A tyrosine on one strand of a bacterial HIT family protein, with histidines nearby and a hydrophobic patch to one side, marks the site approached here by a 67-residue helical minibinder. All structures and effects come from comparing predicted interfaces, and none has been measured.

Target sequence: MNDIYCEQIIPRNIDIDVVTETSSLLAFHHTAPYWERHIVLVPKKHIESLSQITDQEESLKLEIMDTLASISEAVEKEFGGCRVSTNVGNKQSTKHLHWYVHAGKRLRNEDGSLIEKGTISD

Starting binder: QNVSLQELNDEAHRAMLAYKRAKKQVAEAKKSGSPDYKEYKKKYKEARARYYLLRFEVEEAKEELQQ

Backbone model:
Amino acid sequence: MNDIYCEQIIPRNIDIDVVTETSSLLAFHHTAPYWERHIVLVPKKHIESLSQITDQEESLKLEIMDTLASISEAVEKEFGGCRVSTNVGNKQSTKHLHWYVHAGKRLRNEDGSLIEKGTISD
Amino acid sequence: QNVSLQELNDEAHRAMLAYKRAKKQVAEAKKSGSPDYKEYKKKYKEARARYYLLRFEVEEAKEELQQ
């Protein structure tokens, strides 16, 4: 199983900028952000996607929602609003449940390159 | 850095090759008892971190740009 969250990010084999961490969850600033604020939240347990959460994860479901709410509150205070999302199935490039919280101006063009100064895209 | 997904893919590939070379070098240094083992191990860890960082960013670009 090729799960870069479990294998590299959670164990800190690459450097990340932690937003918050619990025994079950890790939230960090995206390493190549697409938005002025771009946070990734992942459970430390491997779960493929939102559609694969079972009743056995009741405590985890509550922790995810509480953590998303807390992050969203902080981002809302700073940016006025945010979007919270998770991709499911073939919309995921990595098969490990992950959530995004993002806000502010978009930083990157459709090809992934940074938007040059003086060009506004939002 | 200001790079496209294609350029990021190319860089990730080069980082993979550098990581594989560093992994071999640290294994050889350990086997031979090299006095430079710690420096090779540091370089290996740096190359590994760079490769997997770039891999993560490639996967995120695929996901973000598909939408």

The binder's second helix supplies most of the contacts, while its N-terminal end meets the target loop around Asp111. Each design adds substitutions to the parent, the best binder so far.

What is the likely effect of Y52A/K62R? The binder's Tyr52 lies against target Ile4 and Gln8, and its Lys62 grazes target Ser93. Likely a loss in binding, so the parent stays. Ala52 touches Gln8 and Ile14 but not Ile4, while Arg62 remains peripheral. Removing the ring probably leaves Ile4 less well covered.

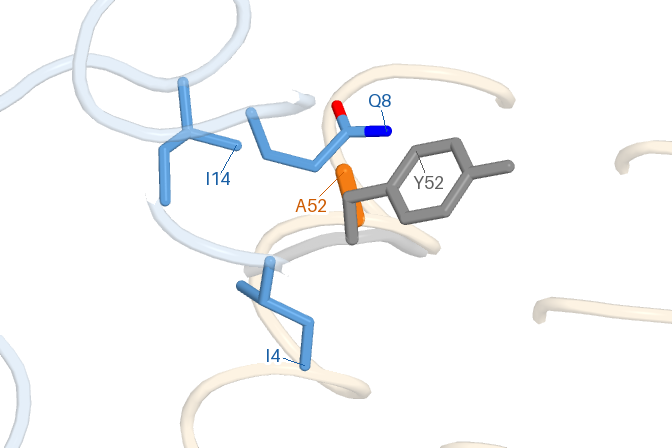
Y52A beside target Ile4, Gln8 and Ile14, with the old side chain gray, the new one orange and the target's residues blue. Only one of the repeated predictions is pictured each time, with dashes for its possible hydrogen bonds; the discussion ignores those that don't recur across predictions.

Does E57A/E60D make a better binder? Glu57 hydrogen-bonds to target Thr31 and touches Ala32, while Glu60 hydrogen-bonds to target Tyr5, His30 and Tyr100. No, it is predicted to be far worse, with no reliable placement on the target. Alanine has no side-chain hydrogen bonds, and the shorter aspartate may not reach Glu60's partners. Either could be responsible.

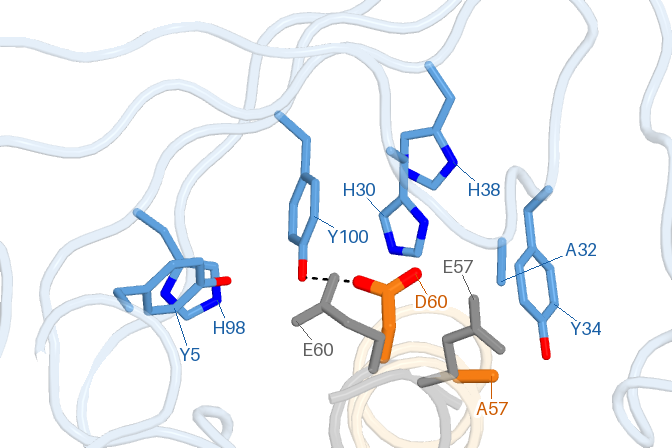
E60D and E57A near target Tyr5, His30, Ala32 and Tyr100.

Is a colleague's guess borne out that F56M/E60D binds more poorly than the parent? Besides shortening Glu60, it replaces Phe56, which nestles among target Ile4, Tyr5, Ile9 and Phe28. Yes, predicted binding is much poorer, and the binder again lacks a dependable position. Flexible methionine may fill the patch less well than a ring, though the shared E60D could account for both losses.

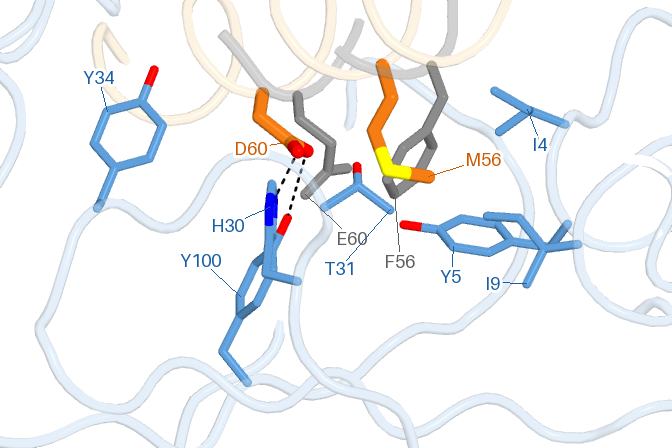
F56M and E60D near target Ile4, Tyr5, Ile9, His30 and Tyr100.

Is Y52R/K62L an upgrade? It changes the binder's tyrosine against target Ile4 and Gln8 and its lysine at the edge of Ser93. No, a large predicted downgrade, with no trustworthy docked structure. A charge may be unwelcome beside Ile4, but the leucine's share is unknown.

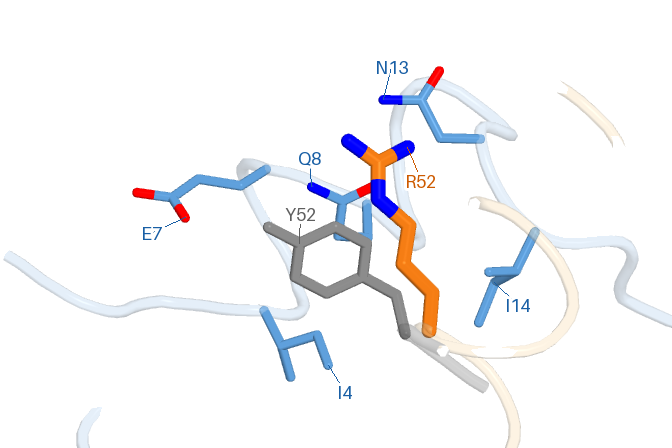
Y52R, laid onto the parent's pose, near target Ile4, Glu7, Gln8 and Ile14.

Does the binder hold the target better with S4R/E63D? Ser4, on the first helix, touches target Asp111. Glu63 hydrogen-bonds to target Asn87, His98, Tyr100 and the Ser93 backbone. No, far worse in the model. Arg4 touches Asp111 and Ser113, while Asp63 bonds only to Ser93, and the binder's Glu60 loses target Tyr5. Aspartate may bring a charge into the site without reaching the partners that would satisfy it.

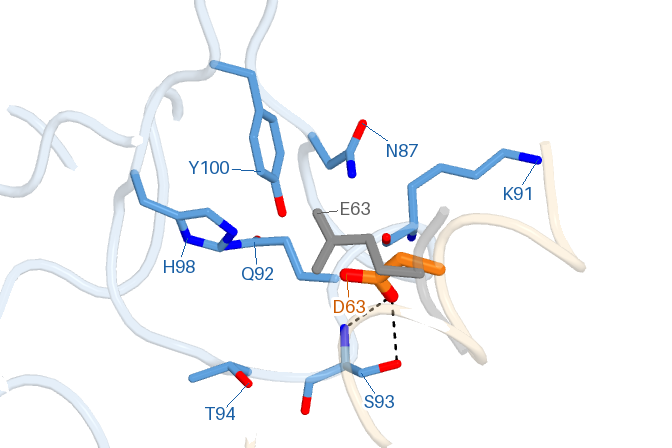
E63D among target Asn87, Ser93, His98 and Tyr100.

What is the binding outcome of S4T/E64Q? Ser4 rests on target Asp111, and Glu64 lies against target Tyr34 and forms a salt bridge with Arg106. A predicted improvement, and this becomes the parent. Thr4 keeps the same contact. Gln64 gives up the salt bridge but retains Tyr34, meets His38 and hydrogen-bonds to Tyr100. A neutral amide may suit these aromatic surroundings better than another acid near the binder's Glu60 and Glu63.

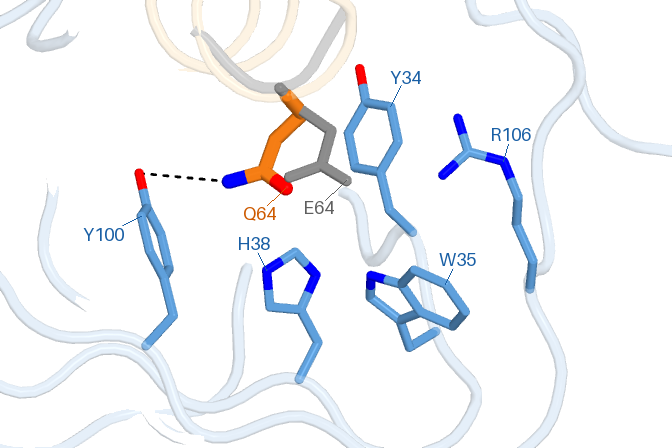
E64Q near target Tyr34, His38, Tyr100 and Arg106.

What is Q1M/E63I likely to do? Gln1 has no steady partner, whereas Glu63 bonds to target Asn87, His98, Tyr100 and Ser93. Likely no real change, so the parent stays. The Met1 backbone hydrogen-bonds to target Arg108, and Ile63 settles against Lys91, Gln92 and Ser93. Glu63's hydrogen bonds therefore seem dispensable in this pairing, perhaps because the new contacts compensate and no stranded charge remains.

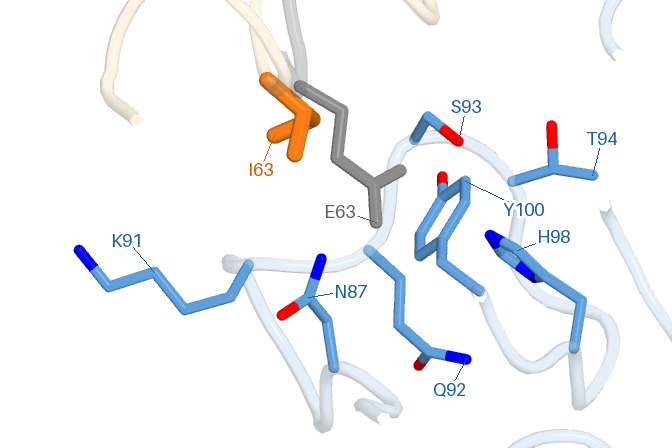
E63I beside target Lys91, Gln92 and Ser93.

Does V3T/E63L improve the binder? Val3 makes a backbone-to-backbone hydrogen bond with target Ser113, and Glu63 again has its polar network around target His98. No, it is predicted to be worse. Thr3 only brushes Gly112 and Ser113, and Leu63 touches Ser93 and Tyr100. Compared with the isoleucine design, there may be less to offset the lost glutamate bonds.

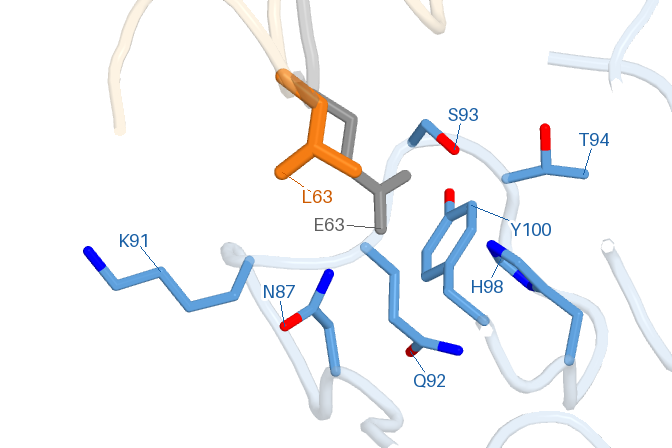
E63L near target Gln92, Ser93, His98 and Tyr100.

Does T4Y/K42A bind more poorly than the parent, as a colleague supposes? Thr4 touches target Asp111, while Lys42 has no lasting contact. No, it is predicted to bind more strongly and becomes the parent. The binder's Tyr4 spreads over target Asp111, Gly112 and Ser113 and hydrogen-bonds to Arg108. Its Asn2 gains a bond to the Asp111 backbone as Val3 and Leu5 lose their backbone bonds to that loop. Ala42 makes no steady contact either, so the ring is the likelier cause.

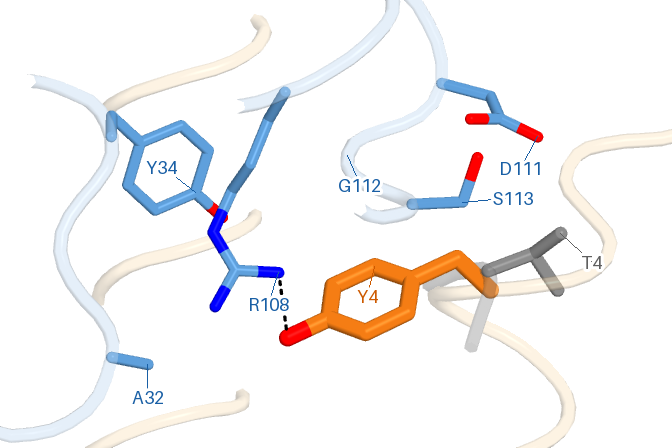
T4Y beside target Arg108, Asp111, Gly112 and Ser113.

Is Y4F/A49M an upgrade? Tyr4 covers the target's Asp111 loop and bonds to Arg108, while Ala49 skims target Asn13 and Ile14. No, more of a sidegrade in the prediction, and it is not kept. Phe4 covers the same loop without the hydrogen bond, and Met49 reaches target Asp15. This suggests that the ring matters more than its hydroxyl.

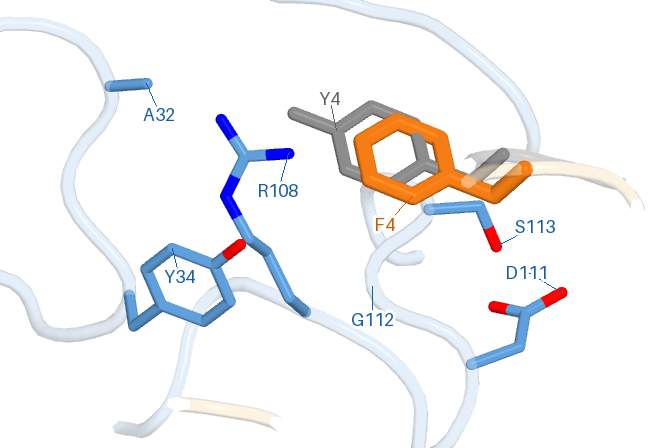
Y4F beside target Arg108, Asp111, Gly112 and Ser113.

Is the target bound better with A61V/Q66N? Ala61 hardly reaches target Tyr34, and Gln66 lies along target Lys91, bonding to its backbone. Yes, better in the model, and this becomes the parent. Val61 fits against Tyr34 and Gly112, while Asn66 stays with Lys91 and adds a bond to the Asn90 backbone. The binder's Tyr4 loses its Arg108 bond. Valine plausibly fills a gap and the shorter amide may suit the loop, but their contributions cannot be separated.

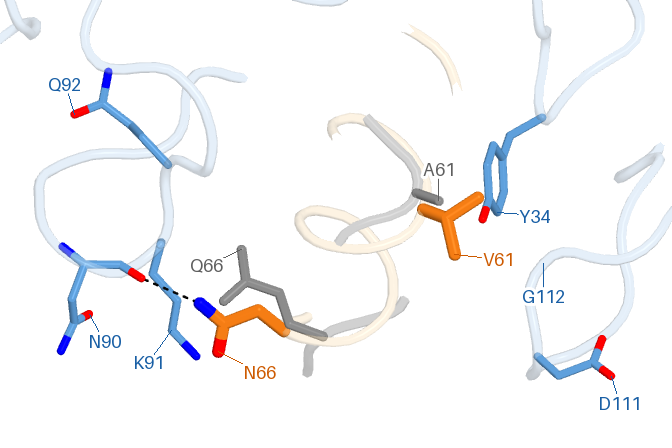
Q66N and A61V near target Tyr34, Asn90, Lys91 and Gly112.

How does binding turn out with Y52T/F56Y? Tyr52 covers target Ile4 and Gln8, and Phe56 sits among target Ile4, Tyr5, Ile9, Phe28 and now His30. A large predicted reduction. Yet Thr52 keeps its neighbors, adds Ile14 and hydrogen-bonds to Gln8, while Tyr56 adds Thr31. These contacts do not explain the drop. Burying a hydroxyl may be costly, and the binder's Ala49 and Val61 do lose target Ile14 and Tyr34, respectively.

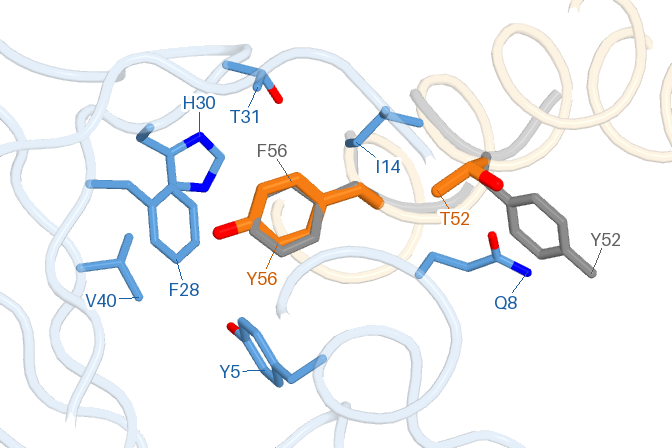
F56Y and Y52T near target Tyr5, Gln8, Ile14, Phe28 and His30.

What should be expected of Y4D/L53E? Tyr4 lies over target Asp111, Gly112 and Ser113, and Leu53 meets target Ile14 and Thr31. Likely a large loss in binding. Asp4 scarcely touches Asp111, Glu53 retains only Ile14, and the binder's Asn2 lets go of Asp111. Both acids seem ill matched, one facing a like charge and the other a hydrocarbon side chain.

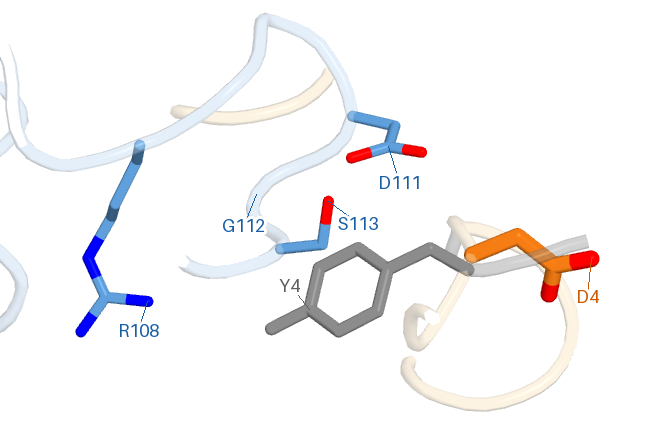
Y4D near target Arg108, Asp111, Gly112 and Ser113.

Does Y4Q/N66D make a better binder? Tyr4 covers the target's Asp111 loop, and Asn66 hydrogen-bonds to target Asn90 and Lys91. No, a far worse one by prediction. Gln4 touches Arg108 and Gly112 but leaves Asp111 and Ser113, while Asp66 trades its hydrogen bonds for a salt bridge with Lys91. A probably exposed ion pair may be poor compensation for the lost ring and backbone bonds.

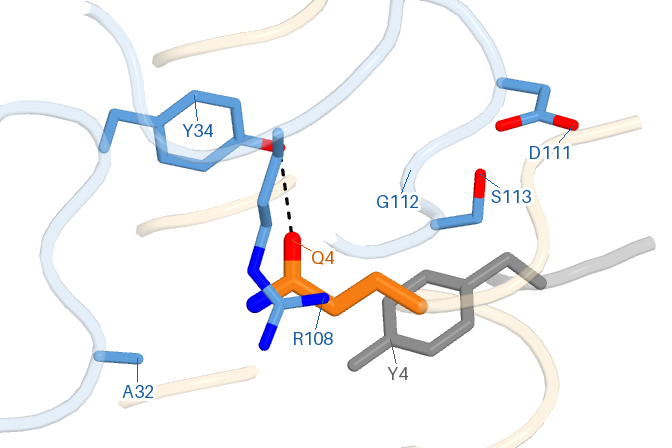
Y4Q near target Arg108, Asp111, Gly112 and Ser113.

A colleague thinks Y52F/Q64E binds more poorly than the parent. Is that so? Tyr52 contacts target Ile4 and Gln8, and Gln64 now rests on target Tyr34 alone. Yes, the prediction agrees. Phe52 keeps its partners and adds Ile14, while Glu64 restores the Arg106 salt bridge but also lies against target Glu110. That like charge may offset the bridge, consistent with the earlier gain involving E64Q, though the missing hydroxyl at 52 could also matter.

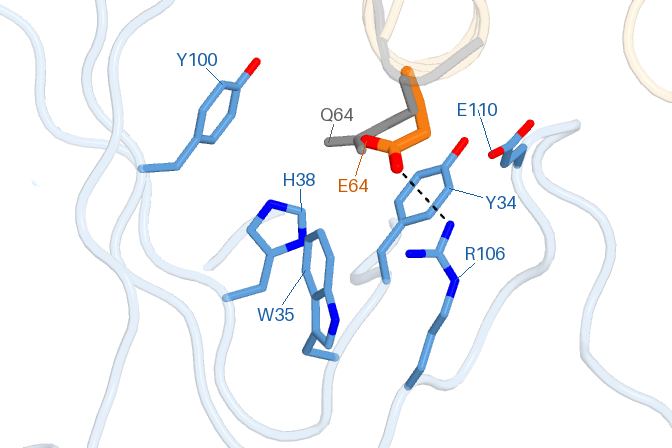
Q64E near target Tyr34, Arg106 and Glu110.

Is L53W/E59L an upgrade? Leu53 touches target Ile14 and Thr31, and Glu59 hydrogen-bonds to target Ser93. No, a predicted sidegrade, and the parent stays. Trp53 keeps only Thr31, while Leu59 reaches target Ile4 and bonds to Ser93 through its backbone. Both positions may be tolerant, or a gain at one may hide a loss at the other.

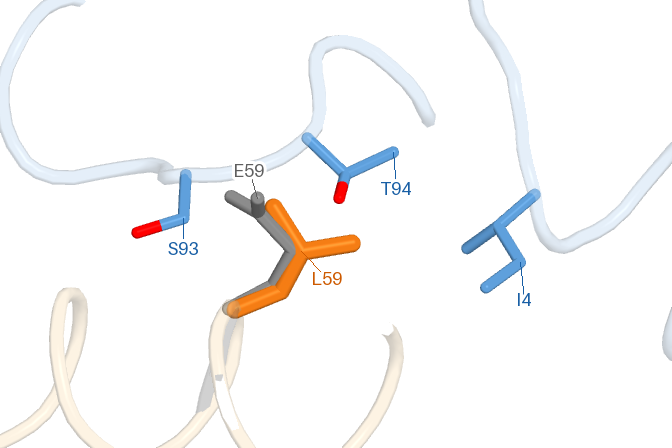
E59L near target Ile4, Ser93 and Thr94.

Does the binder bind better with R55E/F56E? Arg55 just brushes target Ile4, while Phe56 fills the patch formed by target Ile4, Tyr5, Ile9, Phe28 and His30. No, it is predicted to be far worse and finds no reliable arrangement. Putting a carboxylate into that largely nonpolar hollow is the likeliest cause.

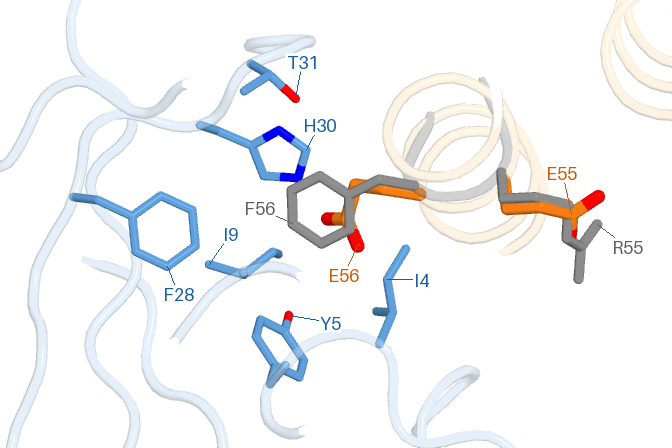
F56E and R55E, laid onto the parent's pose, near target Ile4, Tyr5, Ile9, Phe28 and His30.

The best design overall is the parent established by A61V/Q66N, which carries S4Y/K42A/A61V/E64Q/Q66N relative to the start. Its modelled interface is confident, and its predicted binding is far better than the starting binder's.

Final binder: QNVYLQELNDEAHRAMLAYKRAKKQVAEAKKSGSPDYKEYKAKYKEARARYYLLRFEVEEVKEQLNQ

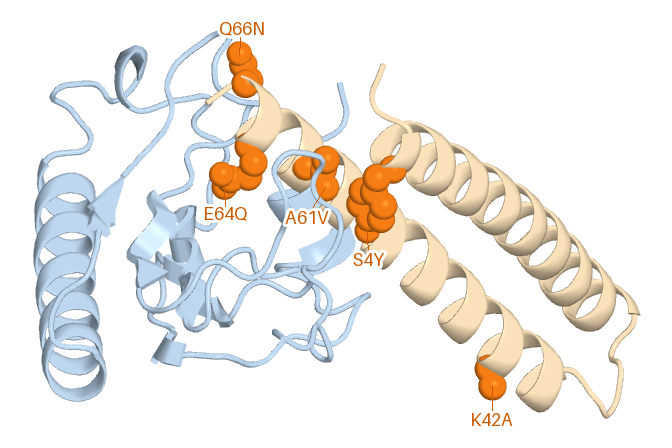
The final complex, with the target pale blue, the binder pale orange and the side chains that differ from the start as orange spheres.

The predictions favor a binder with Phe56 in the target's Ile4, Tyr5, Ile9 and Phe28 patch, flanked by Tyr52 and a hydrophobic residue at 53. They favor the full reach of Glu60 toward target His30 and Tyr100. Glu63 serves target Asn87 and His98, although isoleucine is tolerated there alongside Q1M. At the edges, they favor an aromatic ring at binder position 4 over the Asp111 loop, valine at 61 and glutamine at 64 against target Tyr34, and asparagine at 66 beside target Asn90 and Lys91.

Since every substitution came paired, these preferences remain inferences. The predictions argue against shortening Glu60 or Glu63 to aspartate, replacing the rings at 4, 52 or 56 with small or charged side chains, and placing acids against the hydrophobic patch or beside target Glu110 and Asp111. A new salt bridge or a longer list of contacts is not enough to make a better predicted binder.